# Fitting a minibinder to a Marinomonas receiver domain

A proline, set in a loop with lysines on either side, marks one edge of this binding site. The rest is mainly a helix that exposes both small hydrophobic side chains and more lysines. The target is a response regulator receiver domain-containing protein from Marinomonas, and the binder is a 73-residue miniprotein.

Target sequence: MTLRILLVDDSKVSRLALSKALRKIDETLDISEAASADAAEQYLETTTVDCVLIDYNMPDRNGLELAEALFLSHPAIKKTLVTANIQDTLRERALSMGVGFIAKPAKPEELAAVLGA

Starting binder: MPSREERRREMIRKTREFIRLVERASEEELRRLALEVFPDDPFMKQLLLEVIAEGDKRELREYLEAYLEELEA

The structures here are models, and every outcome comes from a computed assessment of the interface, with no affinity measured.

The binder meets the target with its third and fourth helices. Helix 3 faces the target loop containing K104 and P105 and extends toward the target's A17 and K24. Helix 4 runs along the target from K20 back to S11, the loop residue just before the target's helix begins. Each step puts one mutation into the parent, meaning the best design so far, and compares the two.

## Step 1: E70D

If E70D is introduced into the binder, binding is predicted to improve. The original glutamate, near the end of helix 4, lies against the target's S11 and K12 and hydrogen bonds to the K12 backbone. Aspartate keeps all of this and adds hydrogen bonds to S11 and to the backbone of the target's V13.

The first turn of a helix has backbone NH groups with no partners inside the helix, which makes it a natural seat for a carboxylate. The shorter side chain probably places its charge in that seat more exactly. E70D is carried forward.

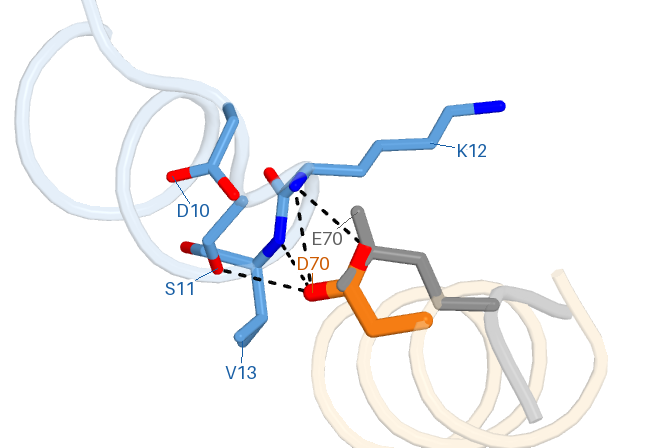
E70D beside the target's D10, S11, K12 and V13, with the old side chain in gray, the new one in orange and target residues in blue. Each close-up shows one of several predicted models, with close polar atoms joined by dashes; the text goes by what most predictions agree on, which may be fewer bonds.

## Step 2: D70V

Following D70V, predicted binding is sharply reduced. Valine has no side-chain atoms that can hydrogen bond, so the links to the target's S11 and to the K12 and V13 backbone all go, leaving a glancing touch on K12. Though close to aspartate in size, it apparently offers little to this polar spot. The parent keeps D70.

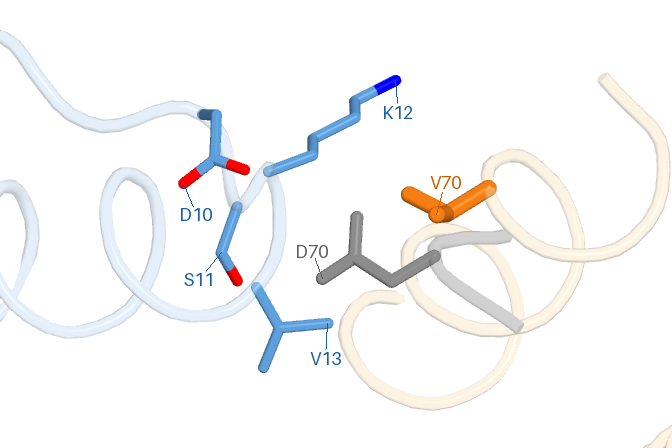
D70V with the target's D10, S11, K12 and V13.

## Step 3: Q46N

With Q46N in place, the binder roughly matches the parent in predicted binding. Q46, on helix 3, rests against the target's P105, while the shorter asparagine makes no lasting contact with the target. Losing that touch costs little, which suggests that it contributes little by itself. The mutation is not kept.

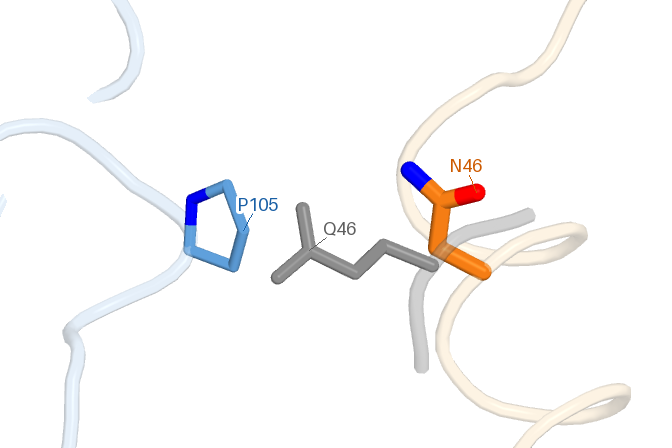
Q46N and the target's P105.

## Step 4: Q46E

With Q46E, the binder appears in the model to bind more tightly. Glutamate lies against the target's P105 just as glutamine does, so the contacts don't explain the gain. Charge may: the target's K104 and K107 flank the proline, and an acid could benefit from their presence without forming a salt bridge. That would also fit the lack of any gain from neutral asparagine. E46 joins D70 in the parent.

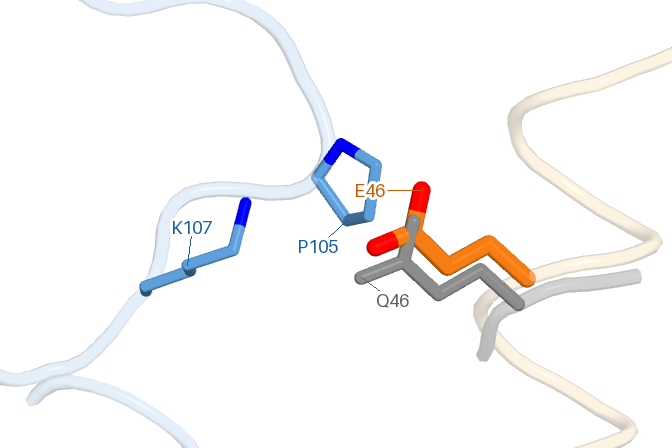
Q46E with the target's P105 and K107.

## Step 5: E59R

If E59R is introduced, binding is expected to weaken. E59, on helix 4, lies alongside the target's K20. Arginine still touches that lysine, but now brings a positive charge close to another positive charge. Repulsion in place of attraction is the likely cost, and E59 stays.

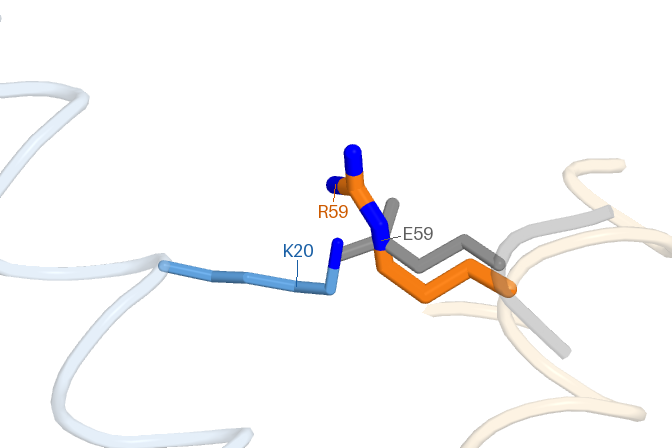
E59R next to the target's K20.

## Step 6: A66M

Following A66M, modelled binding falls steeply. A66 sits in helix 4 directly against the target's K12 and V13. Methionine keeps both contacts and reaches the target's L16, which the binder's E62 now touches too, while the binder's E69 no longer rests against K12.

The added hydrophobic contact evidently does not pay. My reading is that the helices approach closely here, and a long side chain can only be accommodated by disturbing its neighbours. Alanine is retained.

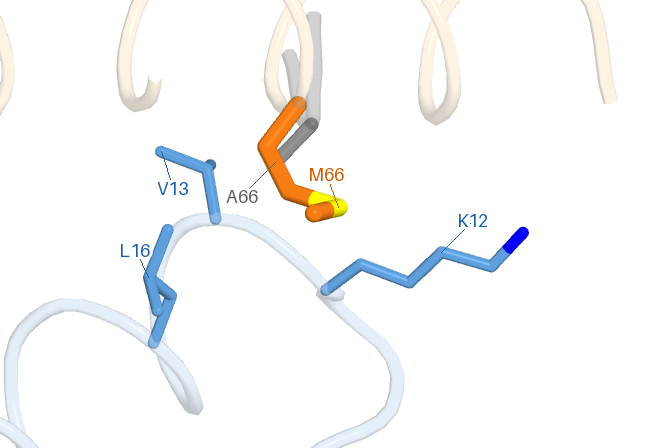
A66M among the target's K12, V13 and L16.

## Step 7: D70E

With D70E in place, the binder is predicted to underperform the parent. This restores the original residue, now in the presence of E46. Glutamate holds on to the target's K12 backbone but gives up the hydrogen bonds to S11 and the V13 backbone, and the binder's E69 again stops leaning on K12. The charge is unchanged, so the extra methylene presumably spoils the geometry. D70 remains.

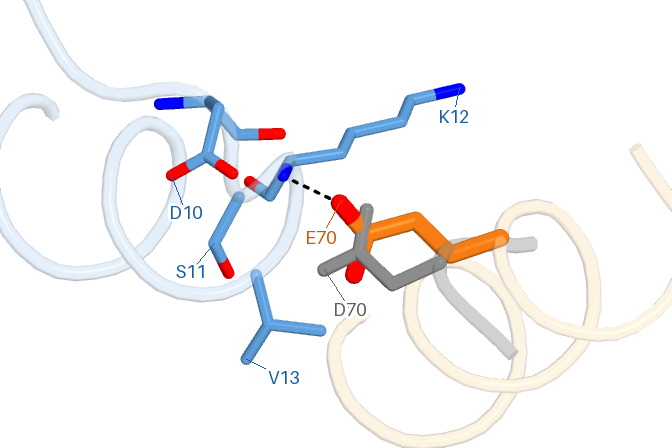
D70E with the target's D10, S11, K12 and V13.

## Step 8: F43I

With F43I, the binder appears to bind far less tightly in the prediction. The F43 ring, on helix 3, lies against the target's S14, K104 and P105, spanning the helix and the neighbouring loop. Isoleucine only grazes K104. Elsewhere, the binder's Y67 loses the target's V13, and a new salt bridge from E59 to the target's K20 fails to compensate.

Isoleucine is thoroughly hydrophobic, so what is missing is probably the reach and flat face of the ring. The parent keeps F43.

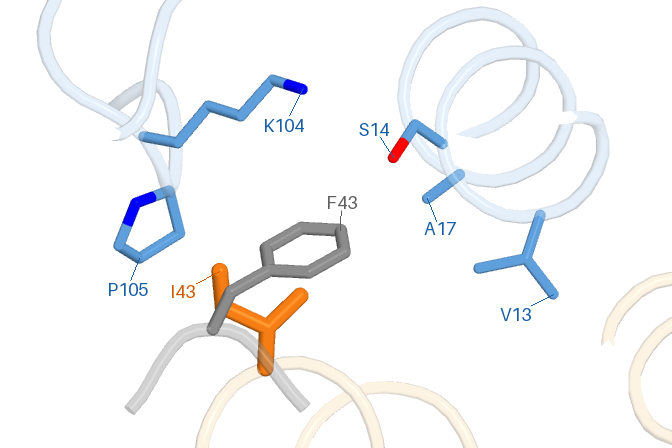
F43I with the target's V13, S14, A17, K104 and P105.

## Step 9: E69D

If E69D is introduced, predicted binding stays about the same. E69, on helix 4, both touches the target's K12 and forms a salt bridge with it. Aspartate keeps the touch and loses the bridge. Exposed salt bridges often contribute little because water competes for both partners, and here a nearby negative charge may be enough. E69 is left as it is.

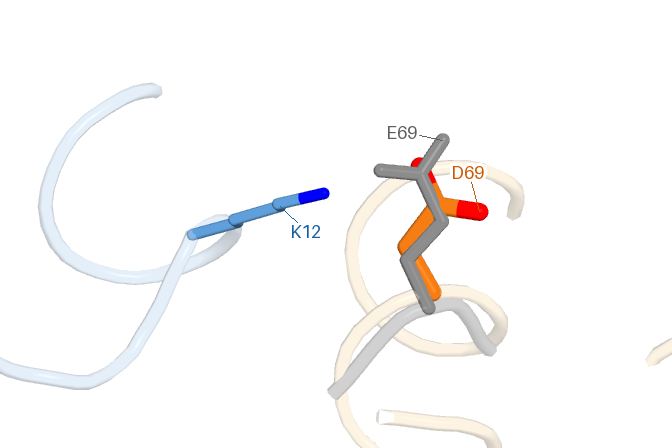
E69D beside the target's K12.

## Step 10: F43T

Following F43T, computed binding is greatly reduced. Threonine keeps none of the ring's contacts with the target's S14, K104 and P105, and the binder's E46 comes away from P105 as well. Like isoleucine, it is shorter than phenylalanine and branched near the backbone. Both results suggest that this gap needs a large side chain, which may also steady helix 3 against the loop. F43 stays.

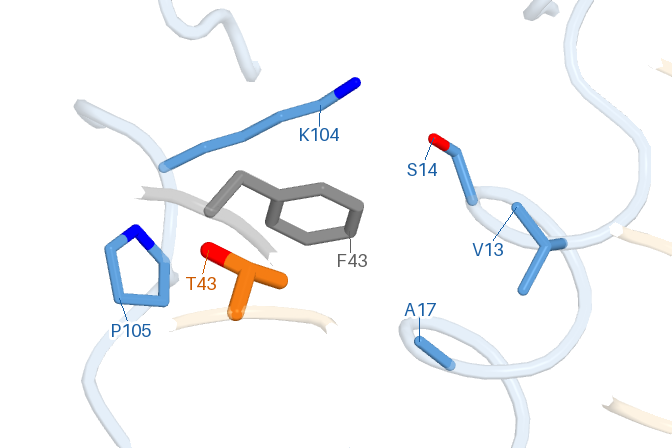
F43T with the target's V13, S14, A17, K104 and P105.

## Step 11: P42R

With P42R in place, the binder is predicted to outperform the parent. P42, on helix 3 just before F43, has no consistent contact with the target. Arginine reaches far enough to brush A84 and I86 in another target loop.

Such light contacts are a thin explanation. The long side chain may usefully extend the interface, or removing proline may alter the local backbone, and this one mutation cannot separate the two. R42 is carried forward with E46 and D70.

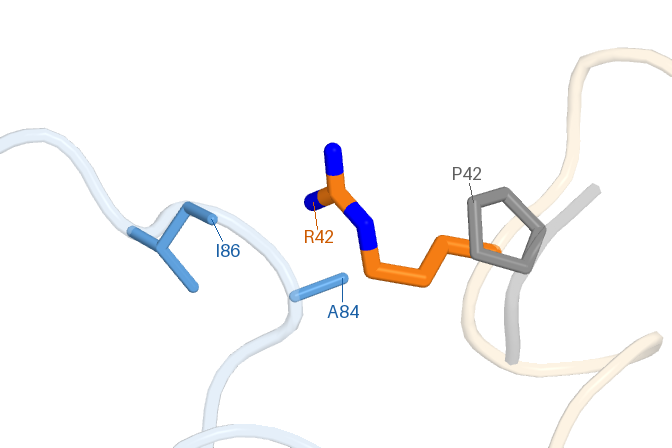
P42R near the target's A84 and I86.

## Step 12: D70E

With D70E, this time in the parent carrying R42, the binder appears in the model to bind less tightly. As before, glutamate keeps the hydrogen bond to the target's K12 backbone and loses those to S11 and the V13 backbone. The binder's Y63 also slips off V13. The secondary change differs from step 7 while the local loss repeats, which points to those hydrogen bonds as the cause. Aspartate is kept.

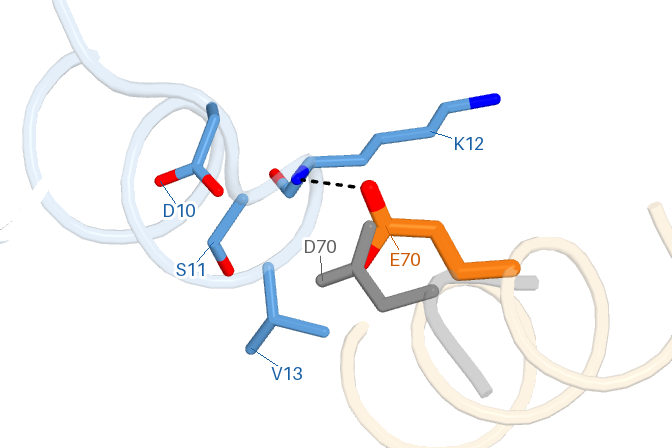
D70E at the target's D10, S11, K12 and V13.

## Step 13: A66L

If A66L is introduced, binding is predicted to weaken. Like methionine, leucine adds the target's L16 to alanine's contacts with K12 and V13, and the surroundings rearrange. The binder's M44 and Y63 lose V13, and its E69 no longer lies against K12, while its F43 picks up V13 and its E62 picks up L16.

The penalty is smaller than with methionine, though the parent differs too. In both cases, extra bulk seems to disrupt a fit that alanine allows. A66 remains.

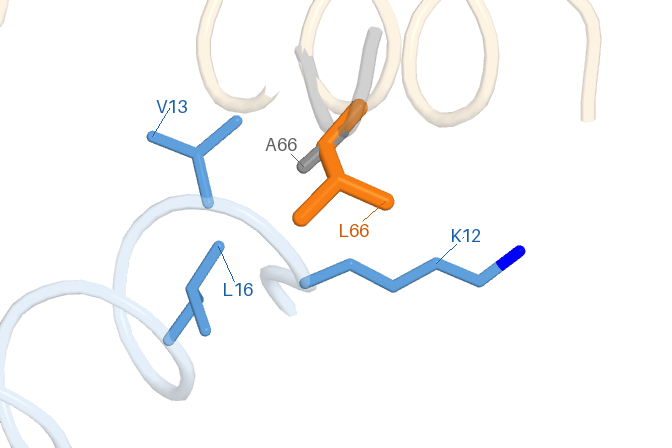
A66L among the target's K12, V13 and L16.

## Step 14: E54Q

Following E54Q, predicted binding is essentially unaltered. E54, on helix 3, forms a salt bridge with the target's K24 in the starting model, but in the current parent it only skims that lysine. Glutamine makes no persistent contact at all. This edge of the interface seems to matter little, and the mutation is not adopted.

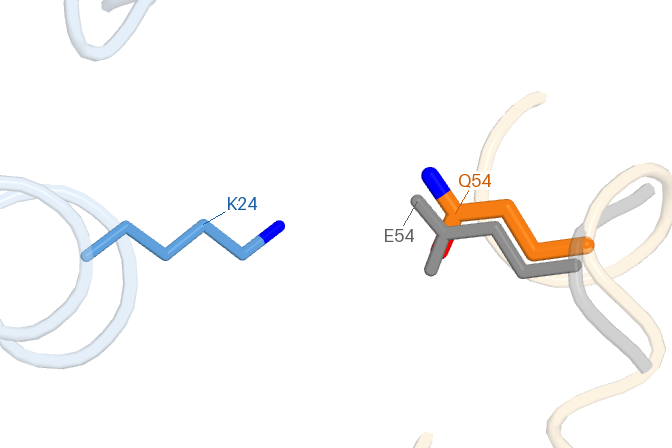
E54Q and the target's K24.

## Step 15: D70Q

With D70Q in place, the binder falls far short of the parent in predicted binding. Glutamine still lies against the target's S11 and K12, and hydrogen bonds to the backbone of D10 and K12. However, aspartate's bonds to S11 and the V13 backbone are gone, and the binder's A66 and E69 no longer rest on K12.

Glutamine has the length of glutamate without its charge, and suffers more. Taken with valine, this suggests that the position needs both a negative charge and a short reach. D70 stays.

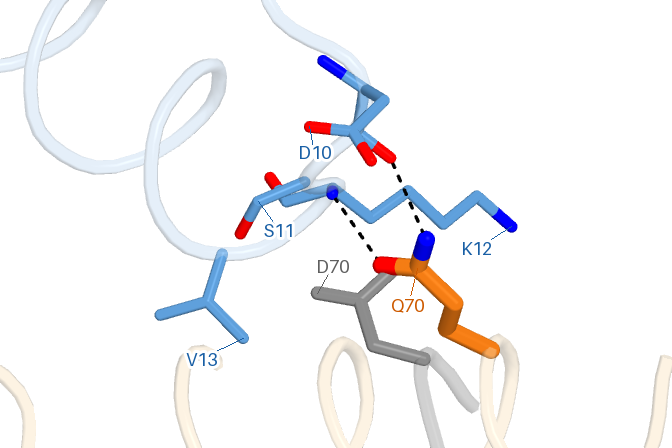
D70Q with the target's D10, S11, K12 and V13.

## Step 16: Y63K

With Y63K, the binder appears in the prediction to bind much less tightly. Y63, on helix 4, covers the target's V13, L16, A17 and K20, whereas lysine touches only L16. The effects spread to helix 3, where F43 loses the target's K104 and P105, and E46 loses P105. New contacts form at the other end of that helix: E50 and E54 make salt bridges to the target's K24 and K20, respectively, and V51 meets K20.

This looks like a binder shifting once its central ring is gone, with the new contacts a poor substitute. A positive charge near the target's lysines may add to the cost. Y63 is retained.

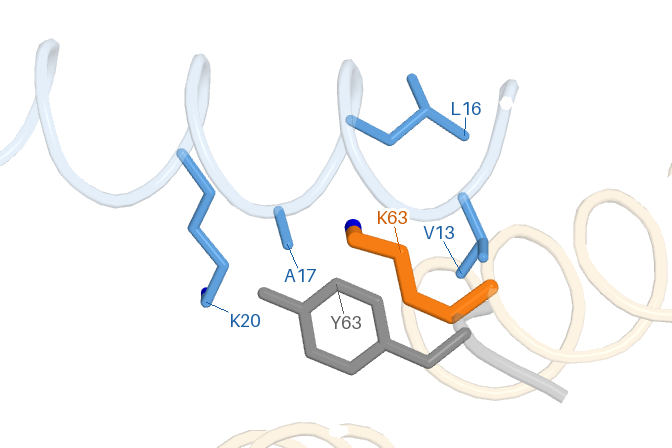
Y63K with the target's V13, L16, A17 and K20.

## Step 17: E59D

If E59D is introduced, binding is expected to stay about the same. Aspartate keeps glutamate's contact with the target's K20 and adds a salt bridge to it, without clear benefit. Since either acid serves and arginine does worse, the sign of the charge seems to matter more than the exact pairing. The parent keeps E59.

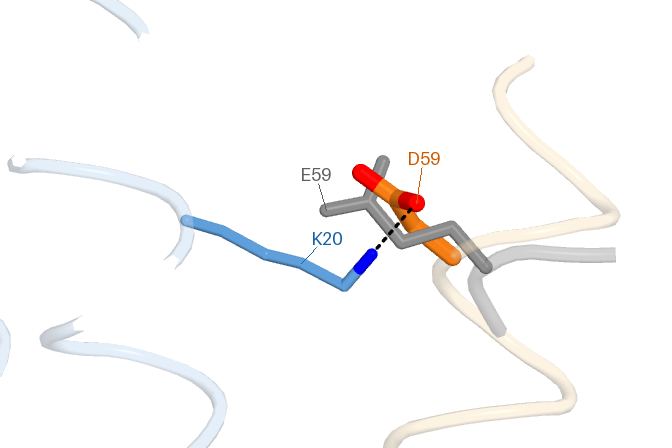
E59D next to the target's K20.

## The final design

The best design is the parent established in step 11, carrying P42R, Q46E and E70D. Its interface is modelled with confidence, and it is predicted to bind far better than the starting binder.

Final binder: MPSREERRREMIRKTREFIRLVERASEEELRRLALEVFPDDRFMKELLLEVIAEGDKRELREYLEAYLEDLEA

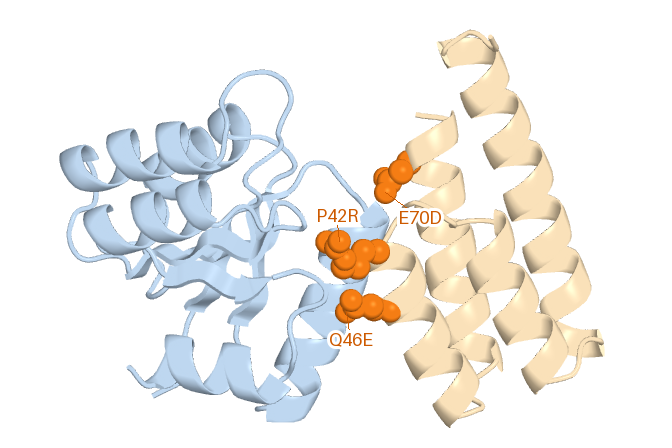
The whole final complex, with the target in pale blue, the binder in pale orange and the side chains that differ from the start as orange spheres.

## What this target wants from a binder

The predictions favor an interface carried by two aromatic rings and a precisely placed acid. The binder's F43 spans the target's S14, K104 and P105, and its Y63 covers V13, L16, A17 and K20. A short carboxylate, D70, hydrogen bonds to S11 and the backbone at the start of the target's helix. Between Y63 and D70, the models prefer a small residue, A66, against the target's K12 and V13. The binder's M44, L47 and Y67 add hydrophobic contacts, though none was mutated.

Around this core, the predictions generally favor acids facing the target's lysines, with glutamate at binder position 46 and either acid at 59 and 69. The individual salt bridges that come and go at 59 and 69 make little difference, nor does the charge at 54. Arginine is favored over proline at 42, where it faces the target's uncharged A84 and I86.

The changes to avoid, by these predictions, are smaller non-aromatic residues at 43 or 63, added bulk at 66, a longer or neutral side chain at 70, and positive charge beside the target's K20.